# Mutating a nanobody against a DUF6922 domain-containing protein

Target, a DUF6922 domain-containing protein from a Deltaproteobacteria bacterium: MIKPETIPDHILRCFWSYDLTKLDLDRHKNFIITQVLNYGDWQGVKWLYENYSEDDLKQVIKEPRRGLWFKRALNFWLTVLEIDLPPKEFDRATFR

Starting nanobody: EVQLVESGGGLVQAGGSLRLSCVASGIDFPNPPMAWYRQPPGNERDWVATITRGLTNYADSVKGRFTVSRDNAKNTLYLQMNSLEPEDTATYYCWDDVDDIWGQGTLVTVSS

Predicted starting complex, target first:
């Protein structure tokens, strides 16, 4: 469970109006990682690495949820994490 | 507990239209990212459309013919399907990204 007093402002931006106190770091892992990698800045990414392993991030990126990704964000993270994603899977995950 | 219930499926002739509904209950997160998937007979489940904060994304095969929308007050996701083709025959599923939950599906059959 994410505690309100520990949530940085740059993380709040990634979840717009959601009640972050109801997010569970384990149960909602894919949702949290996807939102921060899509919408966050480098400070948001630093927070992810404080709460998740690199393998957790790679697992999300290897099977990106379809239709939820900005093209530039997914491409950036595939490059940084050295994940090879078939073009069809990339196209289905990304927003135009 | 989050539950998703699809409805609106049925038999329609090619060129026709249907509107699918997905009613969500037990939602802790208003306006979650949601999607429609479909599973044609004898095939794997395939992505159709996604909506997140009013932004929409569609599979190439349905773009221009299908429209996903949401009524926030009713916690209901819609899929308006126009210009239906026999290849659109499938069981349609609603999906919630936050909790990774699926509905039971609603069958759409498009006859020639």
């Amino acid at each position: 469970m994410i505690k309100p007093e520990t949530i940085p402002d740059h993380i709040l931006r990634c979840f717009w109006s959601y009640d972050l106190t109801k997010l569970d770091l384990d149960r909602h892992k894919n949702f949290i990682i996807t939102q921060v990698l899509n919408y966050g800045d480098w400070q948001g990414v630093k927070w992810l690495y404080e709460n998740y392993s690199e393998d957790d991030l790679k697992q999300v990126i290897k099977e990106p949820r379809r239709g939820l990704w900005f093209k530039r964000a997914l491409n950036f993270w595939l490059t940084v994490l050295e994940i090879d994603l078939p073009p069809k899977e990339f196209d289905r995950a990304t927003f135009r | 507990e989050v539950q998703l219930v699809e409805s609106g499926g049925g038999l329609v002739q090619a060129g026709g239209s249907l509107r699918l509904s997905c009613v969500a209950s037990g939602i802790d997160f208003p306006n979650p990212p949601m999607a429609w998937y479909r599973q044609p007979p004898g095939n794997e489940r395939d992505w159709v459309a996604t909506i997140t904060r009013g932004l929409t994304n569609y599979a190439d095969s349905v773009k221009g013919r299908f429209t996903v929308s949401r009524d926030n007050a009713k916690n209901t996701l819609y899929l308006q399907m126009n210009s239906l083709e026999p290849e659109d025959t499938a069981t349609y599923y609603c999906w919630d990204d936050v909790d990774d939950i699926w509905g039971q599906g609603t069958l759409v059959t498009v006859s020639s």

Numbering is sequential along each chain, with no antibody scheme applied. The nanobody's first binding loop, CDR1, lies against target Tyr18, Lys22, Leu23, His28 and Phe31. CDR2 meets a largely hydrophobic surface including target Trp16, Leu68, Phe70 and Phe95. The acidic CDR3 faces target Arg27 and Arg65, while the framework reaches target Arg66, Gly67 and Arg92. All structures and binding changes here come from computation, not experiment.

1. Arg53Val + Thr56Gly alters CDR2, where Arg53 rests against target Trp16 and Thr56 grazes target Phe95. Computed binding falls far below that of the starting design, which remains the current lead. No reliable bound arrangement emerges. A shorter side chain at 53 or a more flexible backbone at 56 could be responsible.

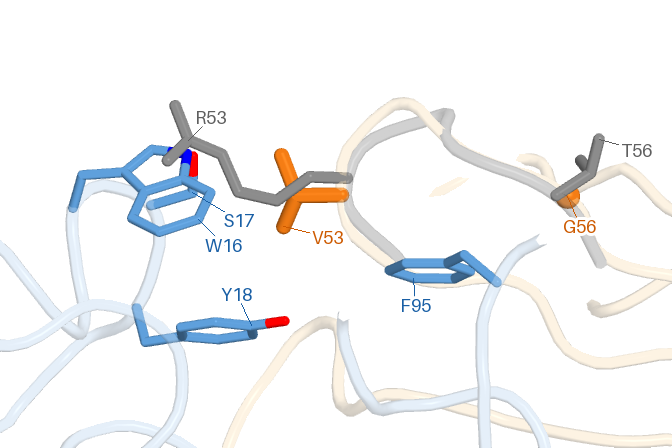
Arg53Val + Thr56Gly, with old side chains in gray, new ones in orange, and target Trp16, Tyr18 and Phe95 in blue. These views use one predicted model apiece and draw its polar contacts as dashes; a bond that most other predictions lack is treated as absent in the text.

2. Asp97Phe + Val98Leu changes CDR3. Asp97 holds target Arg65 through a salt bridge and a backbone hydrogen bond and also touches target Leu68, while Val98 meets target Phe31. Predicted affinity is much lower, and the nanobody cannot be placed with confidence. Removing the charge beside Arg65 is a plausible cause, though the larger leucine may contribute.

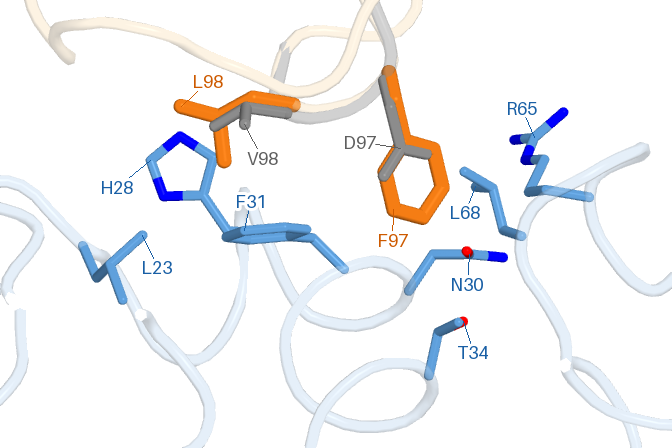
Asp97Phe + Val98Leu beside target Phe31, Arg65 and Leu68.

3. Thr52Leu + Leu55Phe enlarges two CDR2 residues: Thr52, which contacts target Leu68, and Leu55, which lies against target Phe70 and Phe95. The mutant underperforms badly in silico, with no dependable pose. Although this surface is hydrophobic, it may lack room for both larger side chains.

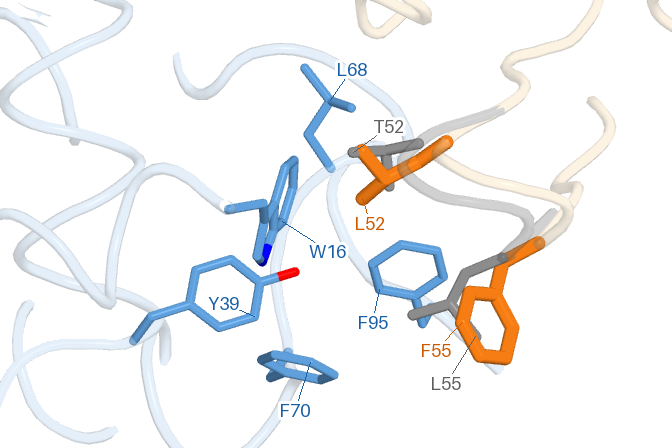
Thr52Leu + Leu55Phe with target Leu68, Phe70 and Phe95.

4. Pro33Phe + Trp95Asp replaces a proline touching target Phe31 and a tryptophan touching target Arg65 and Leu68. Predicted binding is greatly reduced, and the geometry is uncertain. Losing either the proline's rigidity or the tryptophan's bulk could unsettle the loops.

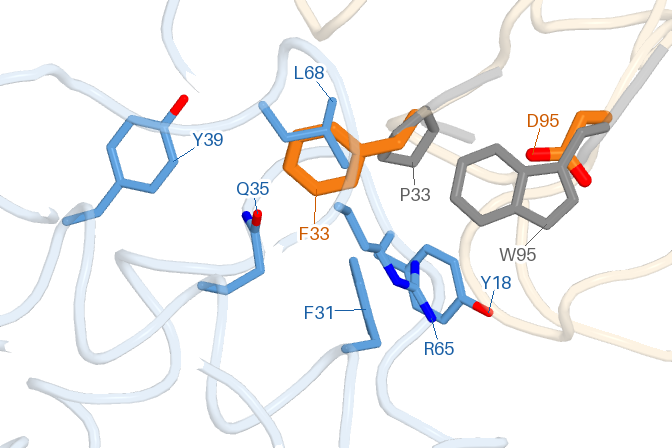
Pro33Phe + Trp95Asp near target Phe31, Arg65 and Leu68.

5. Leu55Ala + Asp100Ile changes the leucine beside target Phe70 and Phe95, along with an aspartate salt-bridged to target Arg65. Computed binding goes down sharply, leaving no trustworthy pose. Alanine offers little surface to the rings and isoleucine cannot pair with a charge, so both may cost something.

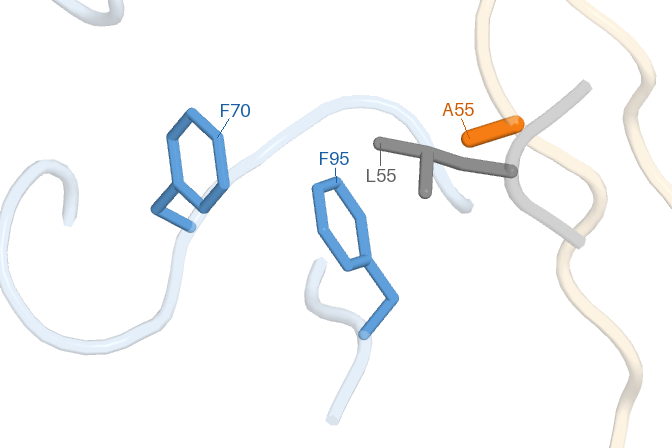
Leu55Ala facing target Phe70 and Phe95.

6. Leu55Tyr + Asp97Leu alters the same leucine and the aspartate that contacts target Arg65 and Leu68. Predicted affinity is far below the current lead's. The new contacts cannot be established, but leucine gives up a charge pair, and tyrosine's rigid ring may fit poorly at 55.

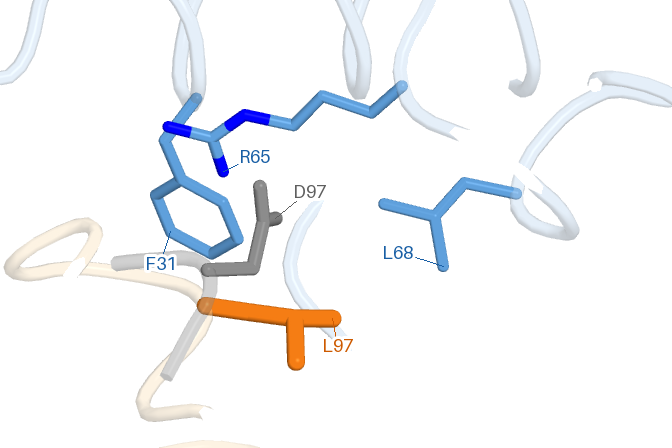
Asp97Leu among target Phe31, Arg65 and Leu68.

7. Asn57Ile + Trp95Leu introduces two aliphatic side chains. Asn57 sits against target Gly67 and Phe95 and hydrogen-bonds to the target backbone at Thr94, while Trp95 touches target Arg65 and Leu68. Predicted binding drops steeply, without a convincing complex. Isoleucine cannot make that side-chain hydrogen bond, which may explain part of the loss.

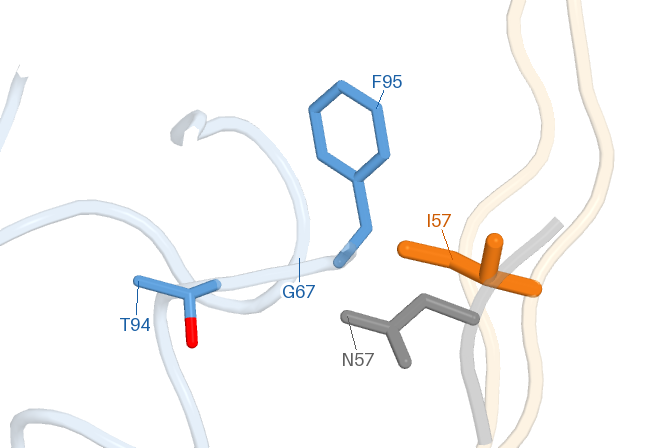
Asn57Ile next to target Gly67, Thr94 and Phe95.

8. Asp28Ala + Asp100Glu trims a residue touching target Lys22 and lengthens one paired with target Arg65. Predicted binding is essentially unchanged, so the starting design stays the current lead. Ala28 only brushes Lys22, whereas Glu100 keeps the salt bridge and adds packing against Arg65. Binder Trp95 loses its contacts, and binder Asp99 loses its hydrogen bond to target His28. These effects may be small or may cancel.

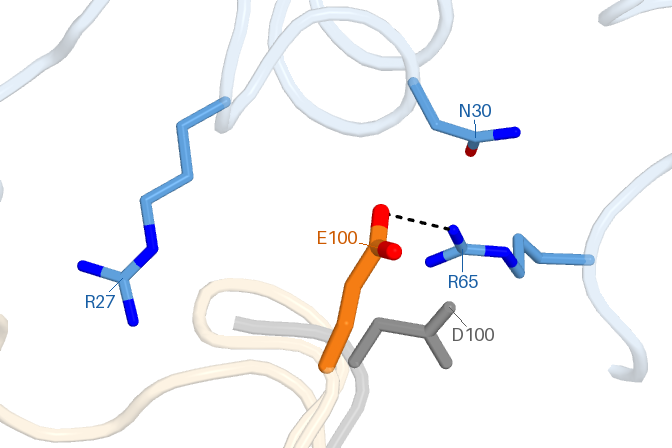
Asp100Glu with target Arg27, Asn30 and Arg65.

9. Arg53Pro + Asp100Gly replaces the side chains that meet target Trp16 and Arg65, respectively. This mutant underperforms by a wide margin in silico and has no reliable placement. Proline restricts the backbone, while glycine loosens it and here removes a charge, so either could disturb the interface.

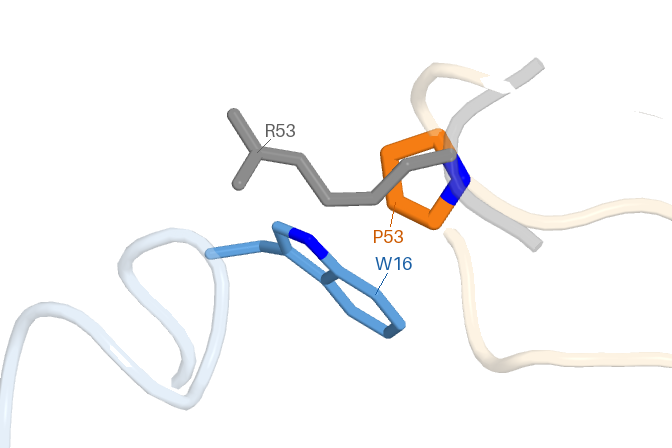
Arg53Pro beside target Trp16.

10. In Asn31Tyr + Leu55Phe, the original asparagine hydrogen-bonds through its backbone to target Tyr18, and the leucine contacts target Phe70 and Phe95. Predicted affinity is lower. Tyr31 preserves the bond, but Phe55 retains only Phe95, and binder Thr52 loses target Leu68. This suggests that a ring at 55 seats CDR2 less well, although Tyr31 may share responsibility.

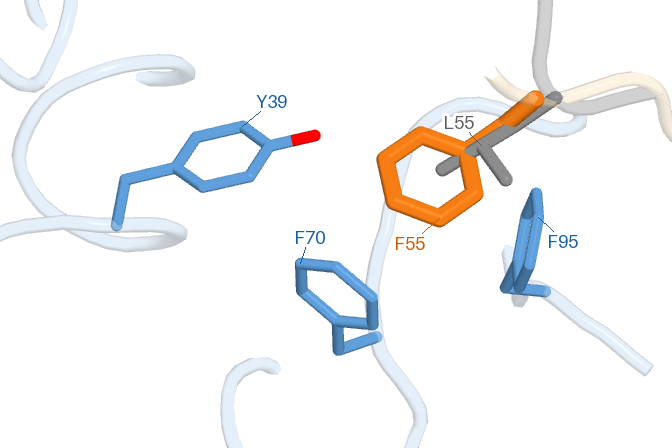
Leu55Phe near target Tyr39, Phe70 and Phe95.

11. Phe29Trp + Asn31Asp modifies CDR1, where Phe29 nestles among target Tyr18, Lys22, Leu23 and His28, and the Asn31 backbone bonds to Tyr18. Computed binding goes up, and this mutant becomes the current lead. Trp29 keeps the same neighbours, Asp31 only skims Tyr18, and binder Pro30 now rests against that tyrosine. Binder Leu55 loses target Phe70. The broader indole may fill the patch better, and aspartate may suit the nearby lysine, but their effects cannot be separated.

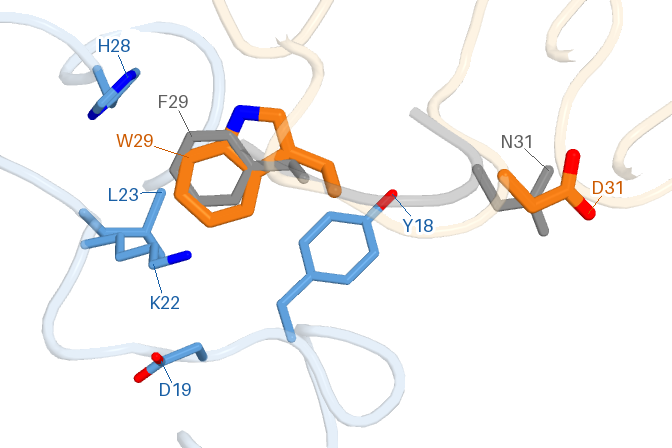
Phe29Trp + Asn31Asp with target Tyr18, Lys22, Leu23 and His28.

12. Pro30Trp + Asn57Gln is built on this new lead. Pro30 touches target Tyr18 and bonds to it through the backbone, while Asn57 engages target Gly67, Thr94 and Phe95. Predicted binding is much reduced. Trp30 packs and bonds with target Ser17 instead, and Gln57 adds a bond to the target backbone at Asp91 but loses Phe95. Elsewhere, binder Pro33 and Arg53 gain contacts and Trp95 loses target Leu68. The new interactions apparently fail to compensate for the original fit.

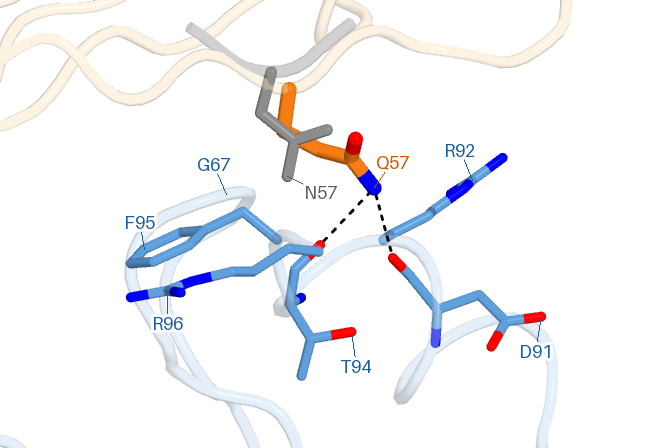
Asn57Gln among target Gly67, Asp91, Thr94 and Phe95.

13. Trp95Glu + Asp99Trp changes the tryptophan against target Arg65 and Leu68, and an aspartate that pairs with target Arg27 and hydrogen-bonds to target His28. Computed binding goes far down, with no credible pose. CDR3 keeps its net charge, suggesting that the placement of acidic and bulky groups matters.

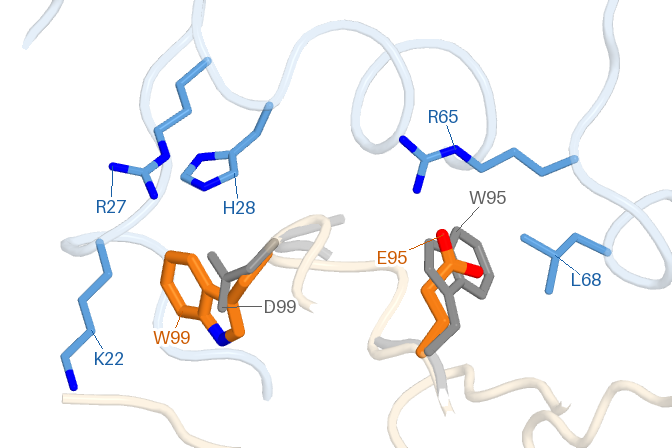
Trp95Glu + Asp99Trp near target Arg27, His28, Arg65 and Leu68.

14. Arg53Val + Asn57Asp replaces the arginine on target Trp16 and the asparagine bonded to the target backbone at Thr94. Predicted affinity is much lower, and the contacts are unresolved. Aspartate resembles asparagine in shape but lacks its hydrogen-bond donor, which may matter. Arg53Val, shared with mutant 1, could equally be the cause.

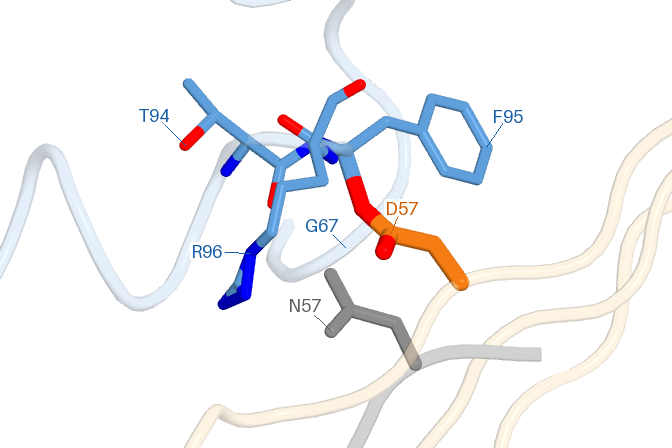
Asn57Asp beside target Gly67, Thr94, Phe95 and Arg96.

15. Asp31Ser + Val98Pro alters a glancing contact with target Tyr18 and the valine against target Phe31. The mutant underperforms the current lead in silico. Ser31 makes a backbone hydrogen bond to Tyr18, binder Pro33 also reaches that ring, and Pro98 still touches Phe31. These contacts do not explain the decline.

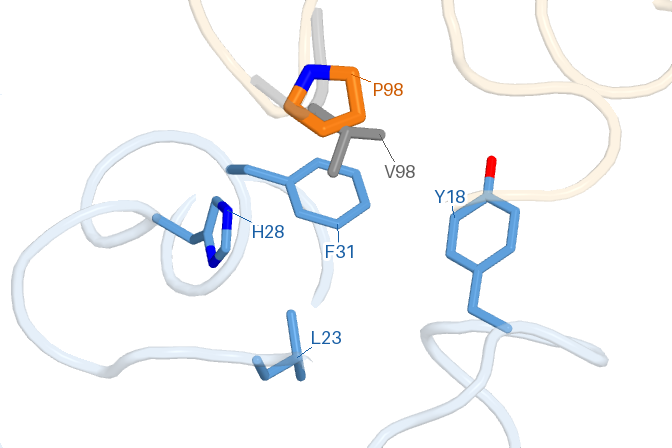
Val98Pro with target Tyr18, Leu23, His28 and Phe31.

16. Leu55Met + Asp100Glu changes a leucine that now contacts only target Phe95 and the aspartate paired with target Arg65. Predicted binding is improved, and both mutations join the current lead. Met55 reaches target Phe70 as well as Phe95, while Glu100 lies along Arg65 and keeps the salt bridge. As in mutant 8, binder Trp95 loses its contacts and Asp99 its bond to target His28. Flexible methionine may adapt well to the two rings. The neutral result of mutant 8 hints at this, but its different background and partner mutation leave the credit uncertain.

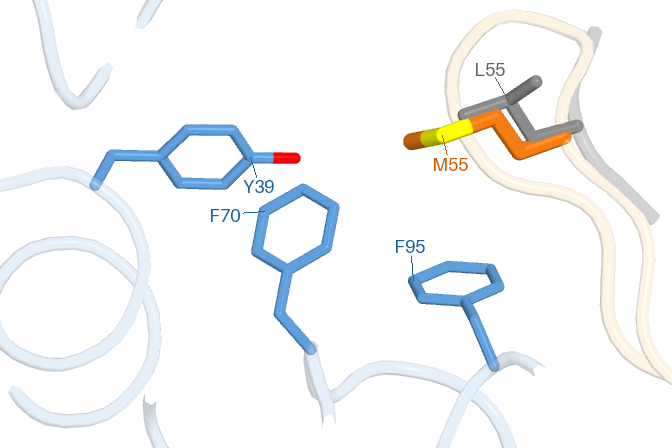
Leu55Met facing target Tyr39, Phe70 and Phe95.

17. Asn57Phe + Asp99Ser replaces the asparagine at target Gly67, Thr94 and Phe95, and an aspartate now only lightly touching target His28. Computed binding falls heavily, and no clear pose results. Since Asp99 makes so little contact, exchanging a small hydrogen-bonding group for a ring at 57 seems the likelier cause.

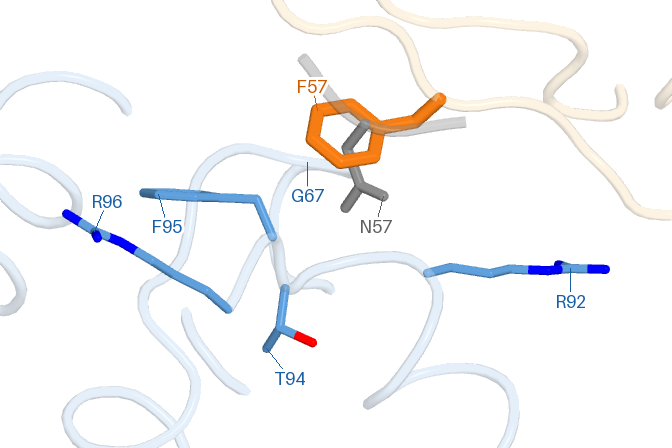
Asn57Phe near target Gly67, Arg92, Thr94 and Phe95.

18. Pro33Val + Asp97Glu changes a proline now surrounded by target Trp16, Phe31 and Leu68, and the aspartate at target Arg65 and Leu68. Predicted affinity is lower, so neither is kept. Val33 has the same neighbours, and Glu97 retains its polar bonds to Arg65 but no longer packs against it. Binder Asp99 regains target Arg27 and His28, and Pro30 gains target Ser17. However, binder Pro30, Asp46 and Thr50 lose interactions with target Tyr18, Arg92 and Leu68, respectively. Even these modest substitutions may shift the whole nanobody.

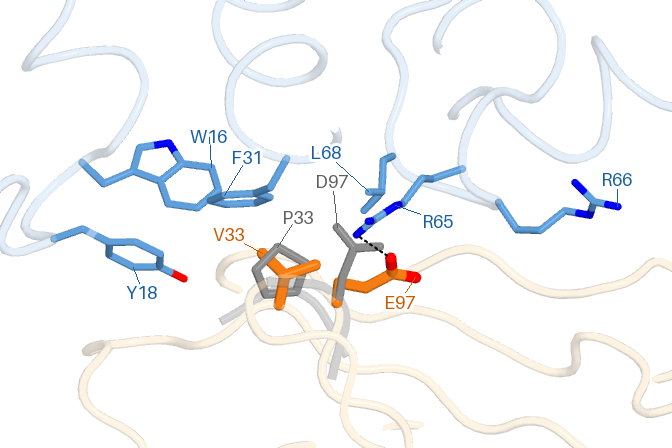
Pro33Val + Asp97Glu with target Trp16, Phe31, Arg65 and Leu68.

The best design is mutant 16, carrying Phe29Trp + Asn31Asp + Leu55Met + Asp100Glu. Its predicted binding is far better than the starting nanobody's, and its interface is modelled with moderate confidence.

Final sequence: EVQLVESGGGLVQAGGSLRLSCVASGIDWPDPPMAWYRQPPGNERDWVATITRGMTNYADSVKGRFTVSRDNAKNTLYLQMNSLEPEDTATYYCWDDVDEIWGQGTLVTVSS

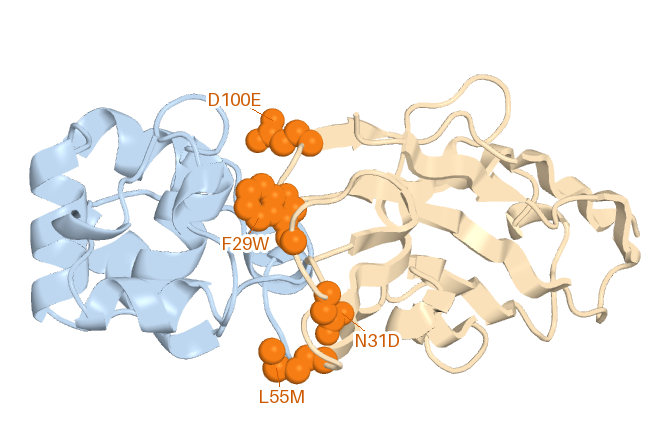
The final complex, with the target in pale blue, the binder in pale orange and the side chains that differ from the start as orange spheres.

Against this target, the predictions favor a binder with a large aromatic at 29, among target Tyr18, Lys22, Leu23 and His28, and a flexible hydrophobic side chain at 55, spanning target Phe70 and Phe95. They favor acids at 97 and 100 for target Arg65, with aspartate at 97 and either length tolerated at 100, and a small amide at 57 for the target backbone at Thr94. Binder Pro30, Pro33, Thr52, Arg53 and Val98 supply the surrounding packing, while Trp47 and Thr50 hold the target loop around Arg66 and Gly67.

The predictions disfavor mutants that remove either acid facing Arg65, put a ring or alanine at 55, or replace Arg53, Asn57 or the CDR1 prolines at 30 and 33. Mutants replacing Trp95 also fare poorly, although it ends up out of contact with the target, so it may support the nanobody's own structure. Because every mutation comes paired with another, these preferences for individual positions remain inferences.